A binding site made of loops poses a mixed chemical problem. Aromatic and aliphatic side chains lie among charged groups and exposed backbone, and a binder has to cover the nonpolar surface without stranding the polar atoms beside it. The target here, a STAS/SEC14 domain-containing protein from Hymenobacter, presents such a site to a three-helix minibinder of 82 residues. All structures and binding effects described are computed, and none is measured.

Target sequence: MTIISPSASEKHAFCQVEYDARNHWLRATWQGFVNPQQALQSIVSHLDLLSSPIAPLFLNDNSRVLNPWFDSLTWLRYVWESTNTPPPPCVAHVMQPGASANVGDLDTGWTSNAGTDLQLFESVCEAEEWLHTCQHGLR

Starting binder sequence: SEYFRIIDELYEELKELLDQLDPEEDEKFFKARDEFIKEYNEEVKKVGGDEKKREEAQIKFFRNLVEAAKRYLKEQKEREGQ

Backbone model:
Amino acid sequence: MTIISPSASEKHAFCQVEYDARNHWLRATWQGFVNPQQALQSIVSHLDLLSSPIAPLFLNDNSRVLNPWFDSLTWLRYVWESTNTPPPPCVAHVMQPGASANVGDLDTGWTSNAGTDLQLFESVCEAEEWLHTCQHGLR
Amino acid sequence: SEYFRIIDELYEELKELLDQLDPEEDEKFFKARDEFIKEYNEEVKKVGGDEKKREEAQIKFFRNLVEAAKRYLKEQKEREGQ
């Protein structure tokens, strides 16, 4: 029997942005105890990919974030606004543990004016399923 | 700013402590974190949009984490160093 436990790297702040070529969406993965300075550094280091209009679908995965107050959506919004990049039409946001009690604190008000359909999920699996339905609707 | 300096210091201290915990103490630490999340959520509801008070709640959250990690590391060393 294998006991699942967090590795040392899972506790450290981390953000990776990559293009998921199999699913044809961008994926941002946030992890660890994240502070604002690290979030800014991460966003800047991935600015080229975040500001590129290569996919209409975006998976924002915060399921491995360990502090409840961190809102990665605020940082993504700043990137898109500051680079004049239209936000993706469909954004799936996977919440960190404990965030569901403070869903109202997430920076989501901008999405209606941007034409973005943003949905919140508690698991990556559900988020990916929804993105596939969004993908079929876009053709 | 003072907030960022404090948070950076707490984060670095926490990282060092967490790297030393055995799996049993790690589990206890994350259970304690779950309770601190509840305390944070209730504090934020009380303070609303007051940015300074939200920052104070975040600092308190990290301080509680550091204190919990120190406690479990001490218990771990006492159990092992016997």

In the starting model, binder helix 1 lies along target K11, H12, F33, N35 and P36. Helix 2 reaches target K11, L66, P68, W69 and N102, while helix 3 rests against target F33, P68 and W69. Every mutation is made in the binder, and target residues are identified as such. Each design derives from, and is compared with, the working design, meaning the best sequence up to that point.

Predicted affinity following F4S, L18V and Q58L turns out lower. Originally, F4 rests on target P36, L18 makes a backbone hydrogen bond with target K11, and Q58 lies against target W69. The variant cannot be placed reliably on the target, so the loss cannot be traced to a particular contact.

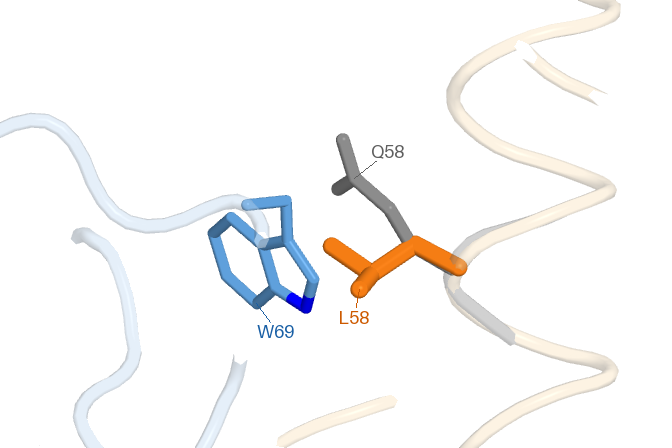
Q58L beside target W69, overlaid on the earlier pose, with the old side chain gray, the new one orange and the target blue. The close-ups each come from a single predicted structure, whose polar contacts are dashed; the text counts only contacts that most of the models share.

The sequence containing D26E and Q58D is predicted to bind more loosely. D26 on helix 2 starts in a salt bridge with target K11, and glutamate retains that charge. Aspartate at 58 would put a shorter, charged group by the ring of target W69, a plausible cost, although no dependable pose confirms it.

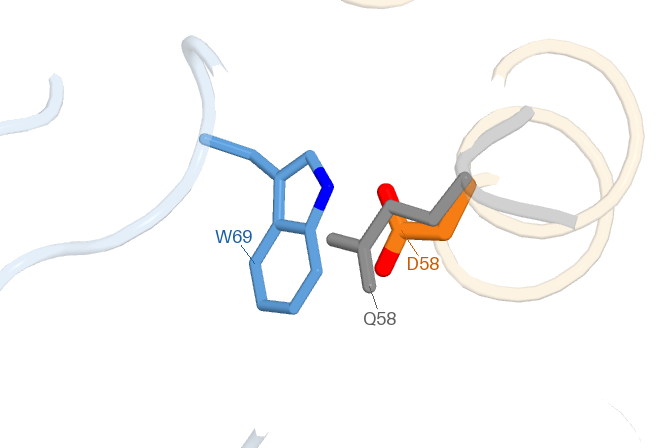
Q58D beside target W69, overlaid on the earlier pose.

Following Y11N, R54N and Q58F, computed affinity decreases relative to the working design. The mutations remove the Y11 ring from target F33, shorten R54, which only grazes target D105, and enlarge the residue facing target W69. The binding geometry is again uncertain, and with Q58 changed only alongside other residues, its share is unknown.

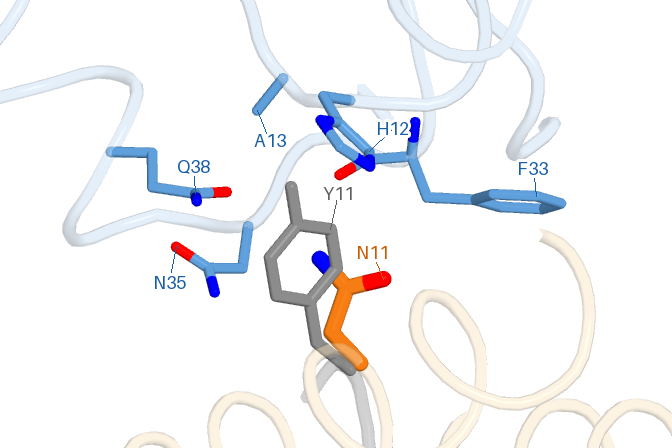
Y11N among target H12, F33, N35 and Q38, overlaid on the earlier pose.

Incorporating N41T and K45I in helix 2 is expected to reduce affinity. N41 hydrogen-bonds to target N102, whereas K45 scarcely reaches target A101. Threonine may be too short to replace the amide, but the variant has no reliable pose to show this. The starting sequence remains the working design.

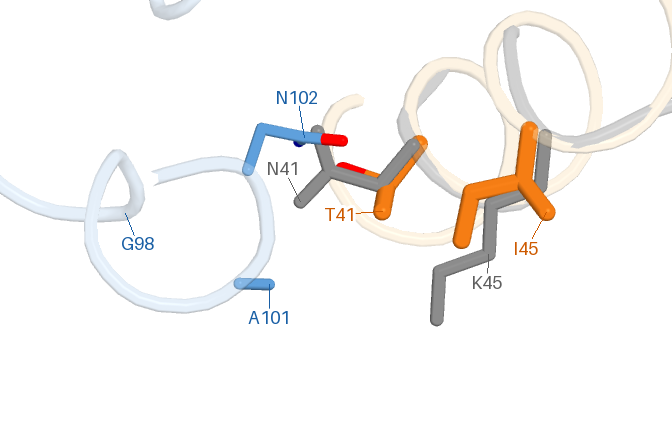
N41T and K45I near target G98, A101 and N102, overlaid on the earlier pose.

With F29V, the modelled complex seems more tightly bound, and the mutation is carried forward. Neither side chain at this helix 2 position makes lasting contact with the target, yet the binder shifts. F4 meets target W75, I7 meets target P36, and D8 hydrogen-bonds to the backbone of target Q37, while N41 stops packing against target N102. The effect appears indirect, perhaps arising from how the helices fit together.

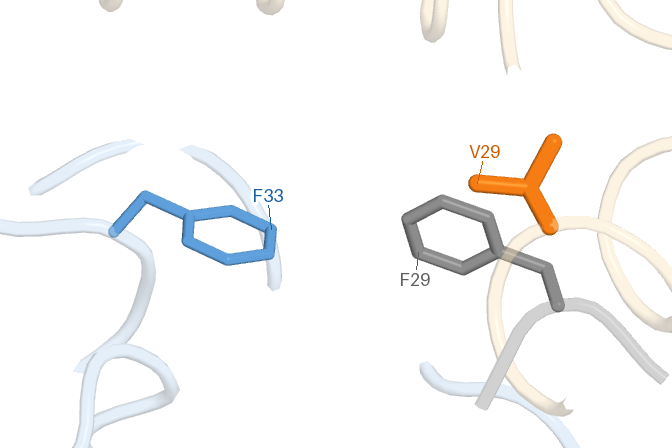
F29V shown with target F33.

The D8E, R33Q and F62M variant binds less well in the prediction and is dropped. E8 loses the hydrogen bonds that aspartate makes to target N35 and Q37. Binder R33 lies across target F33 and L66 and bonds to the latter's backbone, whereas the shorter glutamine only skims that loop. M62 keeps target F33 but gives up target W69. The pose moves, and any of these losses could contribute.

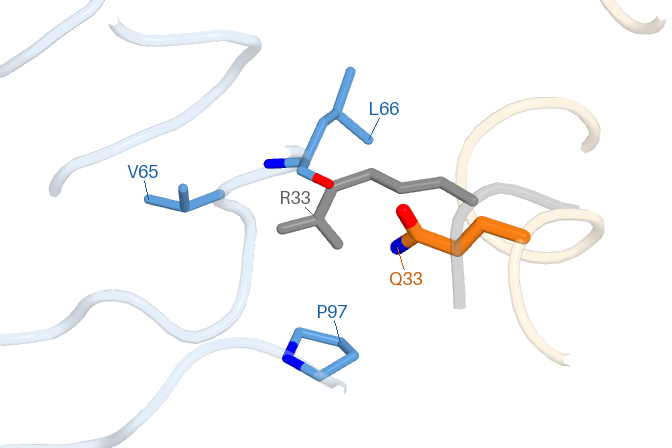
R33Q near target V65, L66 and P97, with the earlier binder overlaid on the new pose.

Predicted affinity following Y11S, K45A and F62A turns out much higher, and all three mutations join the working design. Y11 hydrogen-bonds to the backbone of target A13; serine instead bonds to target Q38 and the backbone of target F33. A62 still touches target F33 but no longer target W69, and position 45 has no persistent contact in either form. Removing two rings may let the helices settle differently around target F33. In the shifted pose, I7 meets that residue, K15 reaches target F14 and E27 forms a salt bridge with target R64, replacing the contacts gained with F29V.

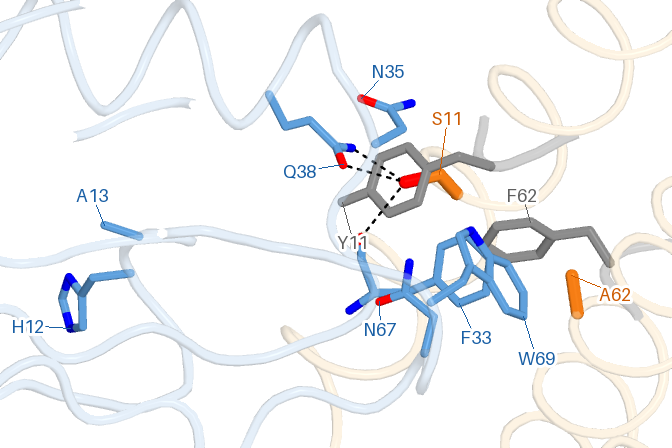
Y11S and F62A with target A13, F33, N35, Q38 and W69.

The sequence containing S11Y and A62W is predicted to bind about as tightly, so the working design stands. Tyrosine recovers its bond to the backbone of target A13, and tryptophan covers target F33 and N67. Contacts with target P36 and W75 return as the E27 salt bridge disappears. Large rings thus seem tolerable in an alternative pose, and small size alone does not explain the preceding gain.

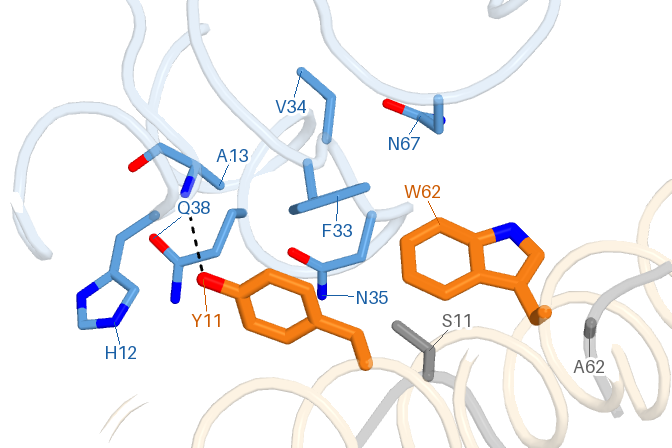
S11Y and A62W with target A13, F33, N35 and N67.

Following D26E and F30Y, computed affinity increases over the working design, and both are retained. D26 now only brushes target K11, but the longer glutamate hydrogen-bonds to target H12 and pairs with target R64. Y30 preserves the ring's packing against target R64 and L66 and adds a hydrogen bond to the former's backbone. Both extend polar reach, though their contributions are not separated. The earlier loss with D26E may reflect its partner Q58D or the different background.

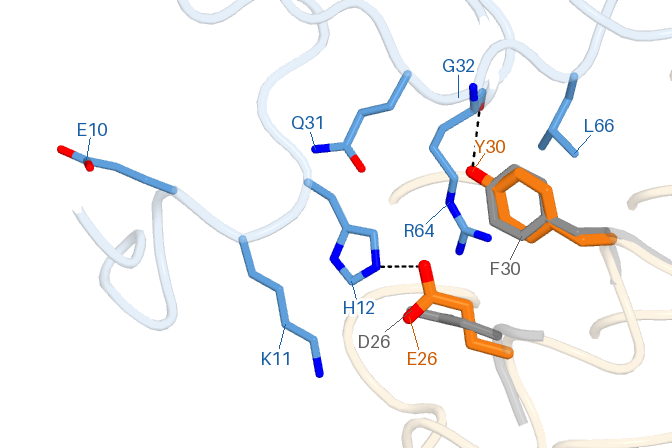
D26E and F30Y with target K11, H12, R64 and L66.

Incorporating Y3E and A62N is expected to reduce affinity, and neither is kept. Position 3 loses a marginal contact with target W69. N62 still touches target F33, but I7 leaves target F33 and N35, and S11 loses its bond to the target backbone. A polar amide against the phenyl ring may disturb the neighbouring helix 1 contacts.

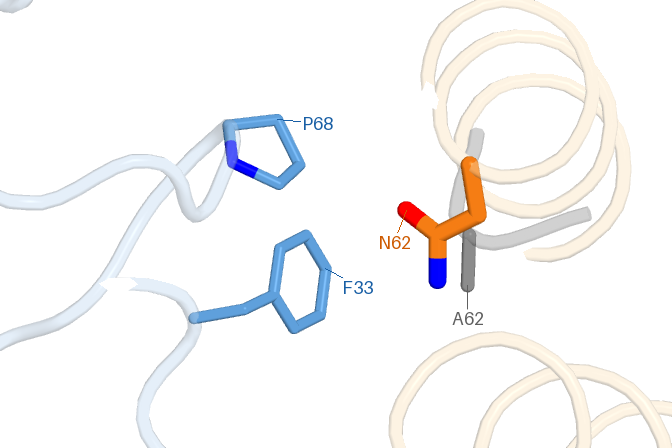
A62N beside target F33 and P68.

With K15M and D34L, the modelled complex seems more tightly bound, and this becomes the working design. Methionine keeps lysine's contacts with target H12 and F14 and extends to target G32 and F33. Leucine settles on target P97, which aspartate hardly reaches. Both replace a charge with a nonpolar group, which plausibly suits these ring surfaces. N41 also gains hydrogen bonds to target G98 and N102, although some helix 1 contacts lapse.

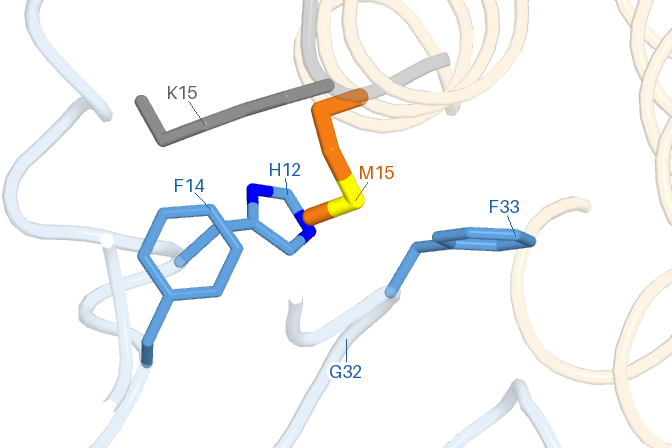
K15M with target H12, F14, G32 and F33.

The L21M and E26L variant shows no clear predicted gain or loss and is not adopted. Loop residue 21 loses its backbone hydrogen bond with target K11. L26 gives up glutamate's bond to target H12 and merely grazes target R64. These polar contacts appear dispensable, or their loss is offset in a way the contacts do not reveal.

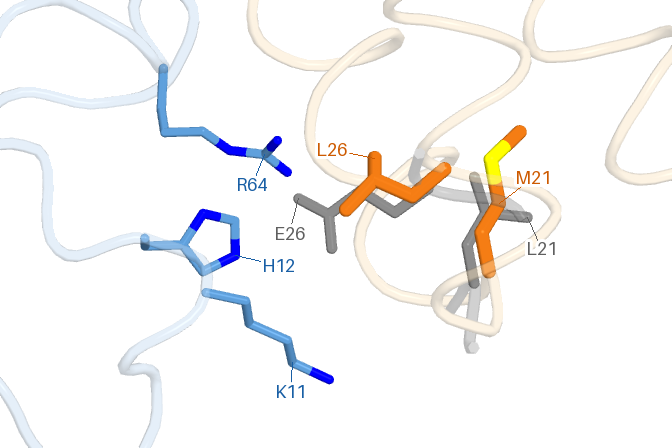
L21M and E26L near target K11, H12 and R64.

Predicted affinity following A62V and L65Q in helix 3 turns out much lower, and the pair is discarded. Valine adds contact with target W69, but Q65 largely withdraws from target F33, where leucine packs. The pose shifts, separating M15 from target F14 and G32 and breaking the E27 salt bridge. Losing nonpolar cover on target F33 is a likely cause, though valine may contribute.

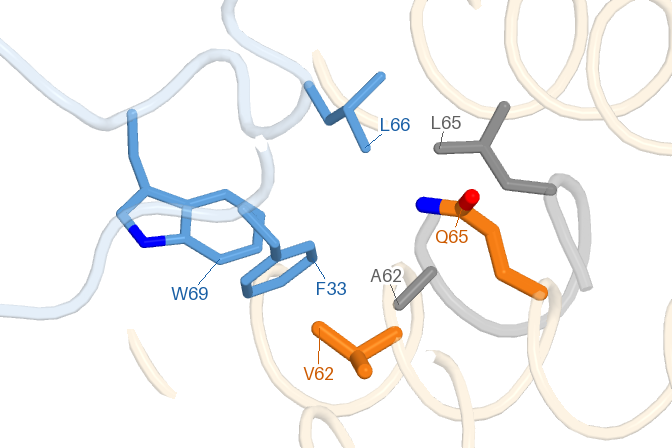
A62V and L65Q with target F33, L66 and W69.

The sequence containing S11A and Y30W is predicted to bind more loosely and is set aside. Alanine stays on target F33 but cannot make the hydrogen bond that S11 now forms with target N35. Tryptophan spreads onto target V65 and P97 while losing the bond to the backbone of target R64. The E27 salt bridge and part of the M15 packing also go, suggesting that extra ring surface does not repay these losses.

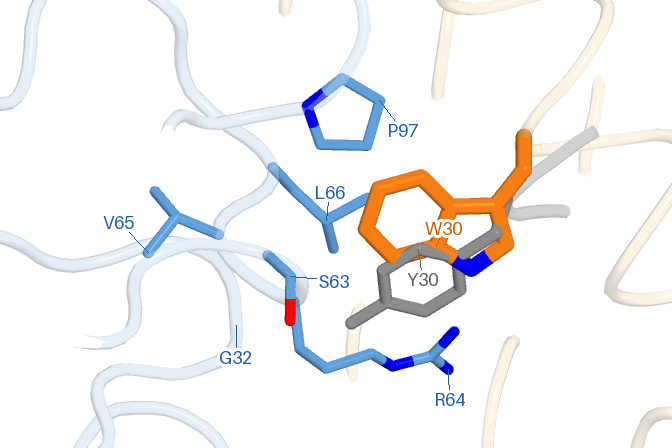
Y30W with target R64, V65, L66 and P97.

Following E26K and L65F, computed affinity decreases sharply, leaving the working design unchanged. Lysine loses glutamate's contact with target H12, and F65 sits on target L66 instead of target F33. The binder moves, costing D8 its bond to target N35 and M15 its contacts with target F14 and F33. Charge reversal and added bulk are both possible causes.

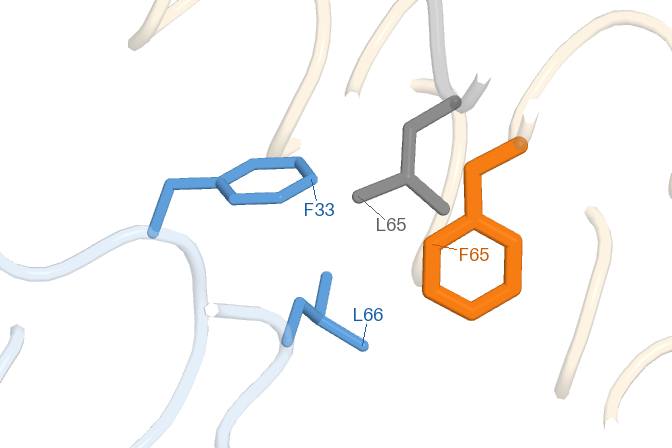
L65F with target F33 and L66.

Incorporating D8G, L34I and Y40F is expected to reduce affinity, so none is carried forward. Glycine removes the hydrogen bond to target N35 and generally destabilises helices, while isoleucine, branched closer to the backbone, loses target P97. F40 packs against target P68 and W69 just as tyrosine does, making the other two mutations the likelier causes.

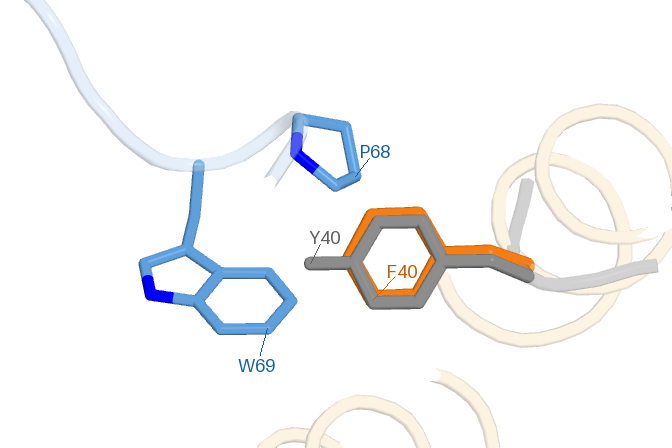
Y40F beside target P68 and W69.

With E26R alone, the modelled complex seems far more loosely bound, and the mutation is rejected. Arginine finds no stable partner in place of target H12, and farther away Y40 and Q58 lose target W69. Since the leucine design also loses the histidine contact without clear penalty, repulsion from target K11 and R64 is the more probable explanation. This also fits the E26K design.

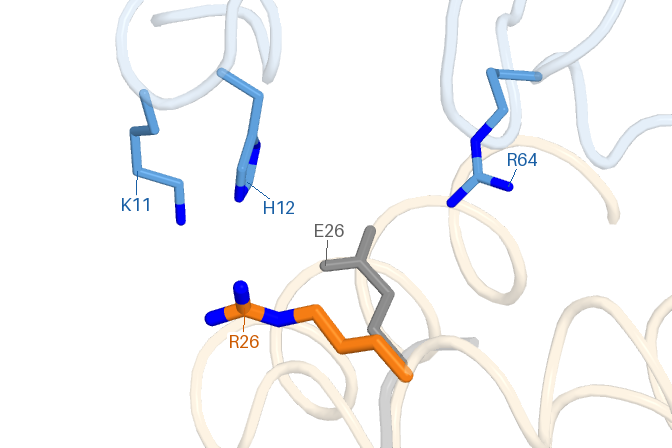
E26R near target K11, H12 and R64.

The R33L and N41L variant binds far less well in the prediction and is dropped. R33 hydrogen-bonds to target Q96 and the backbone of target L66 and P97, and N41 to target N102 and the backbone of target G98. The leucines offer only packing, against target L66 and A101 respectively. These loops probably need polar partners, which hydrocarbon side chains cannot provide.

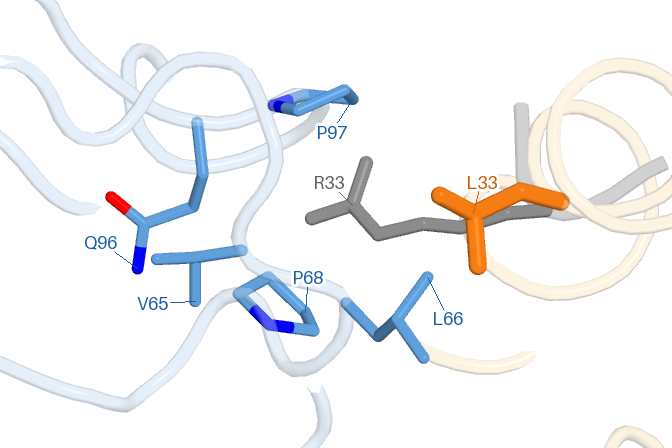
R33L with target L66, Q96 and P97.

The best design overall carries Y11S, K15M, D26E, F29V, F30Y, D34L, K45A and F62A. Its interface is modelled with confidence, and its predicted binding is much stronger than that of the starting sequence.

Final binder sequence: SEYFRIIDELSEELMELLDQLDPEEEEKVYKARLEFIKEYNEEVAKVGGDEKKREEAQIKFARNLVEAAKRYLKEQKEREGQ

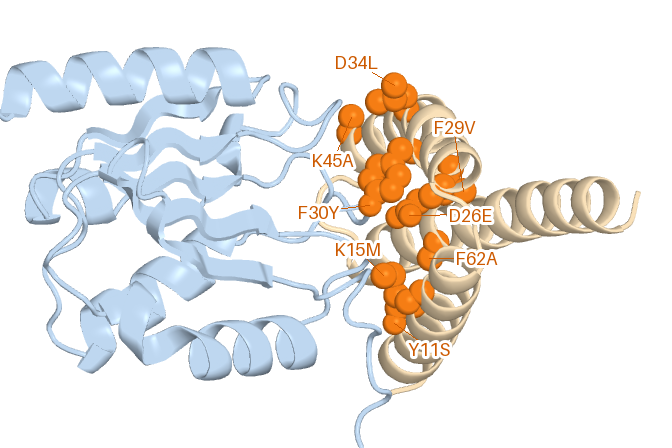
The whole final complex, with the target pale blue, the binder pale orange and side chains that differ from the start as orange spheres.

The predictions favor a binder that covers the target's exposed rings with nonpolar groups. L14, M15, A62 and L65 surround target F33, L34 covers target P97, and I37, Y40, Q58 and F61 pack against the patch formed by target P68 and W69. Serine at 11 and alanine at 62 suit this pose, although an aromatic pair fares similarly in another. Valine is preferred to phenylalanine at 29, apparently indirectly.

Around that packing, the models favor polar side chains that reach the loops: aspartate at 8 and serine at 11 for target N35, glutamate at 27 and tyrosine at 30 for target R64, and arginine at 33 and asparagine at 41 for exposed target backbone. Position 26 accepts glutamate and apparently leucine. The clearest thing to avoid is a positive charge there. Designs with combined mutations also argue against polar amides at 62 and 65, and against removing the hydrogen-bonding groups at 8, 33 and 41.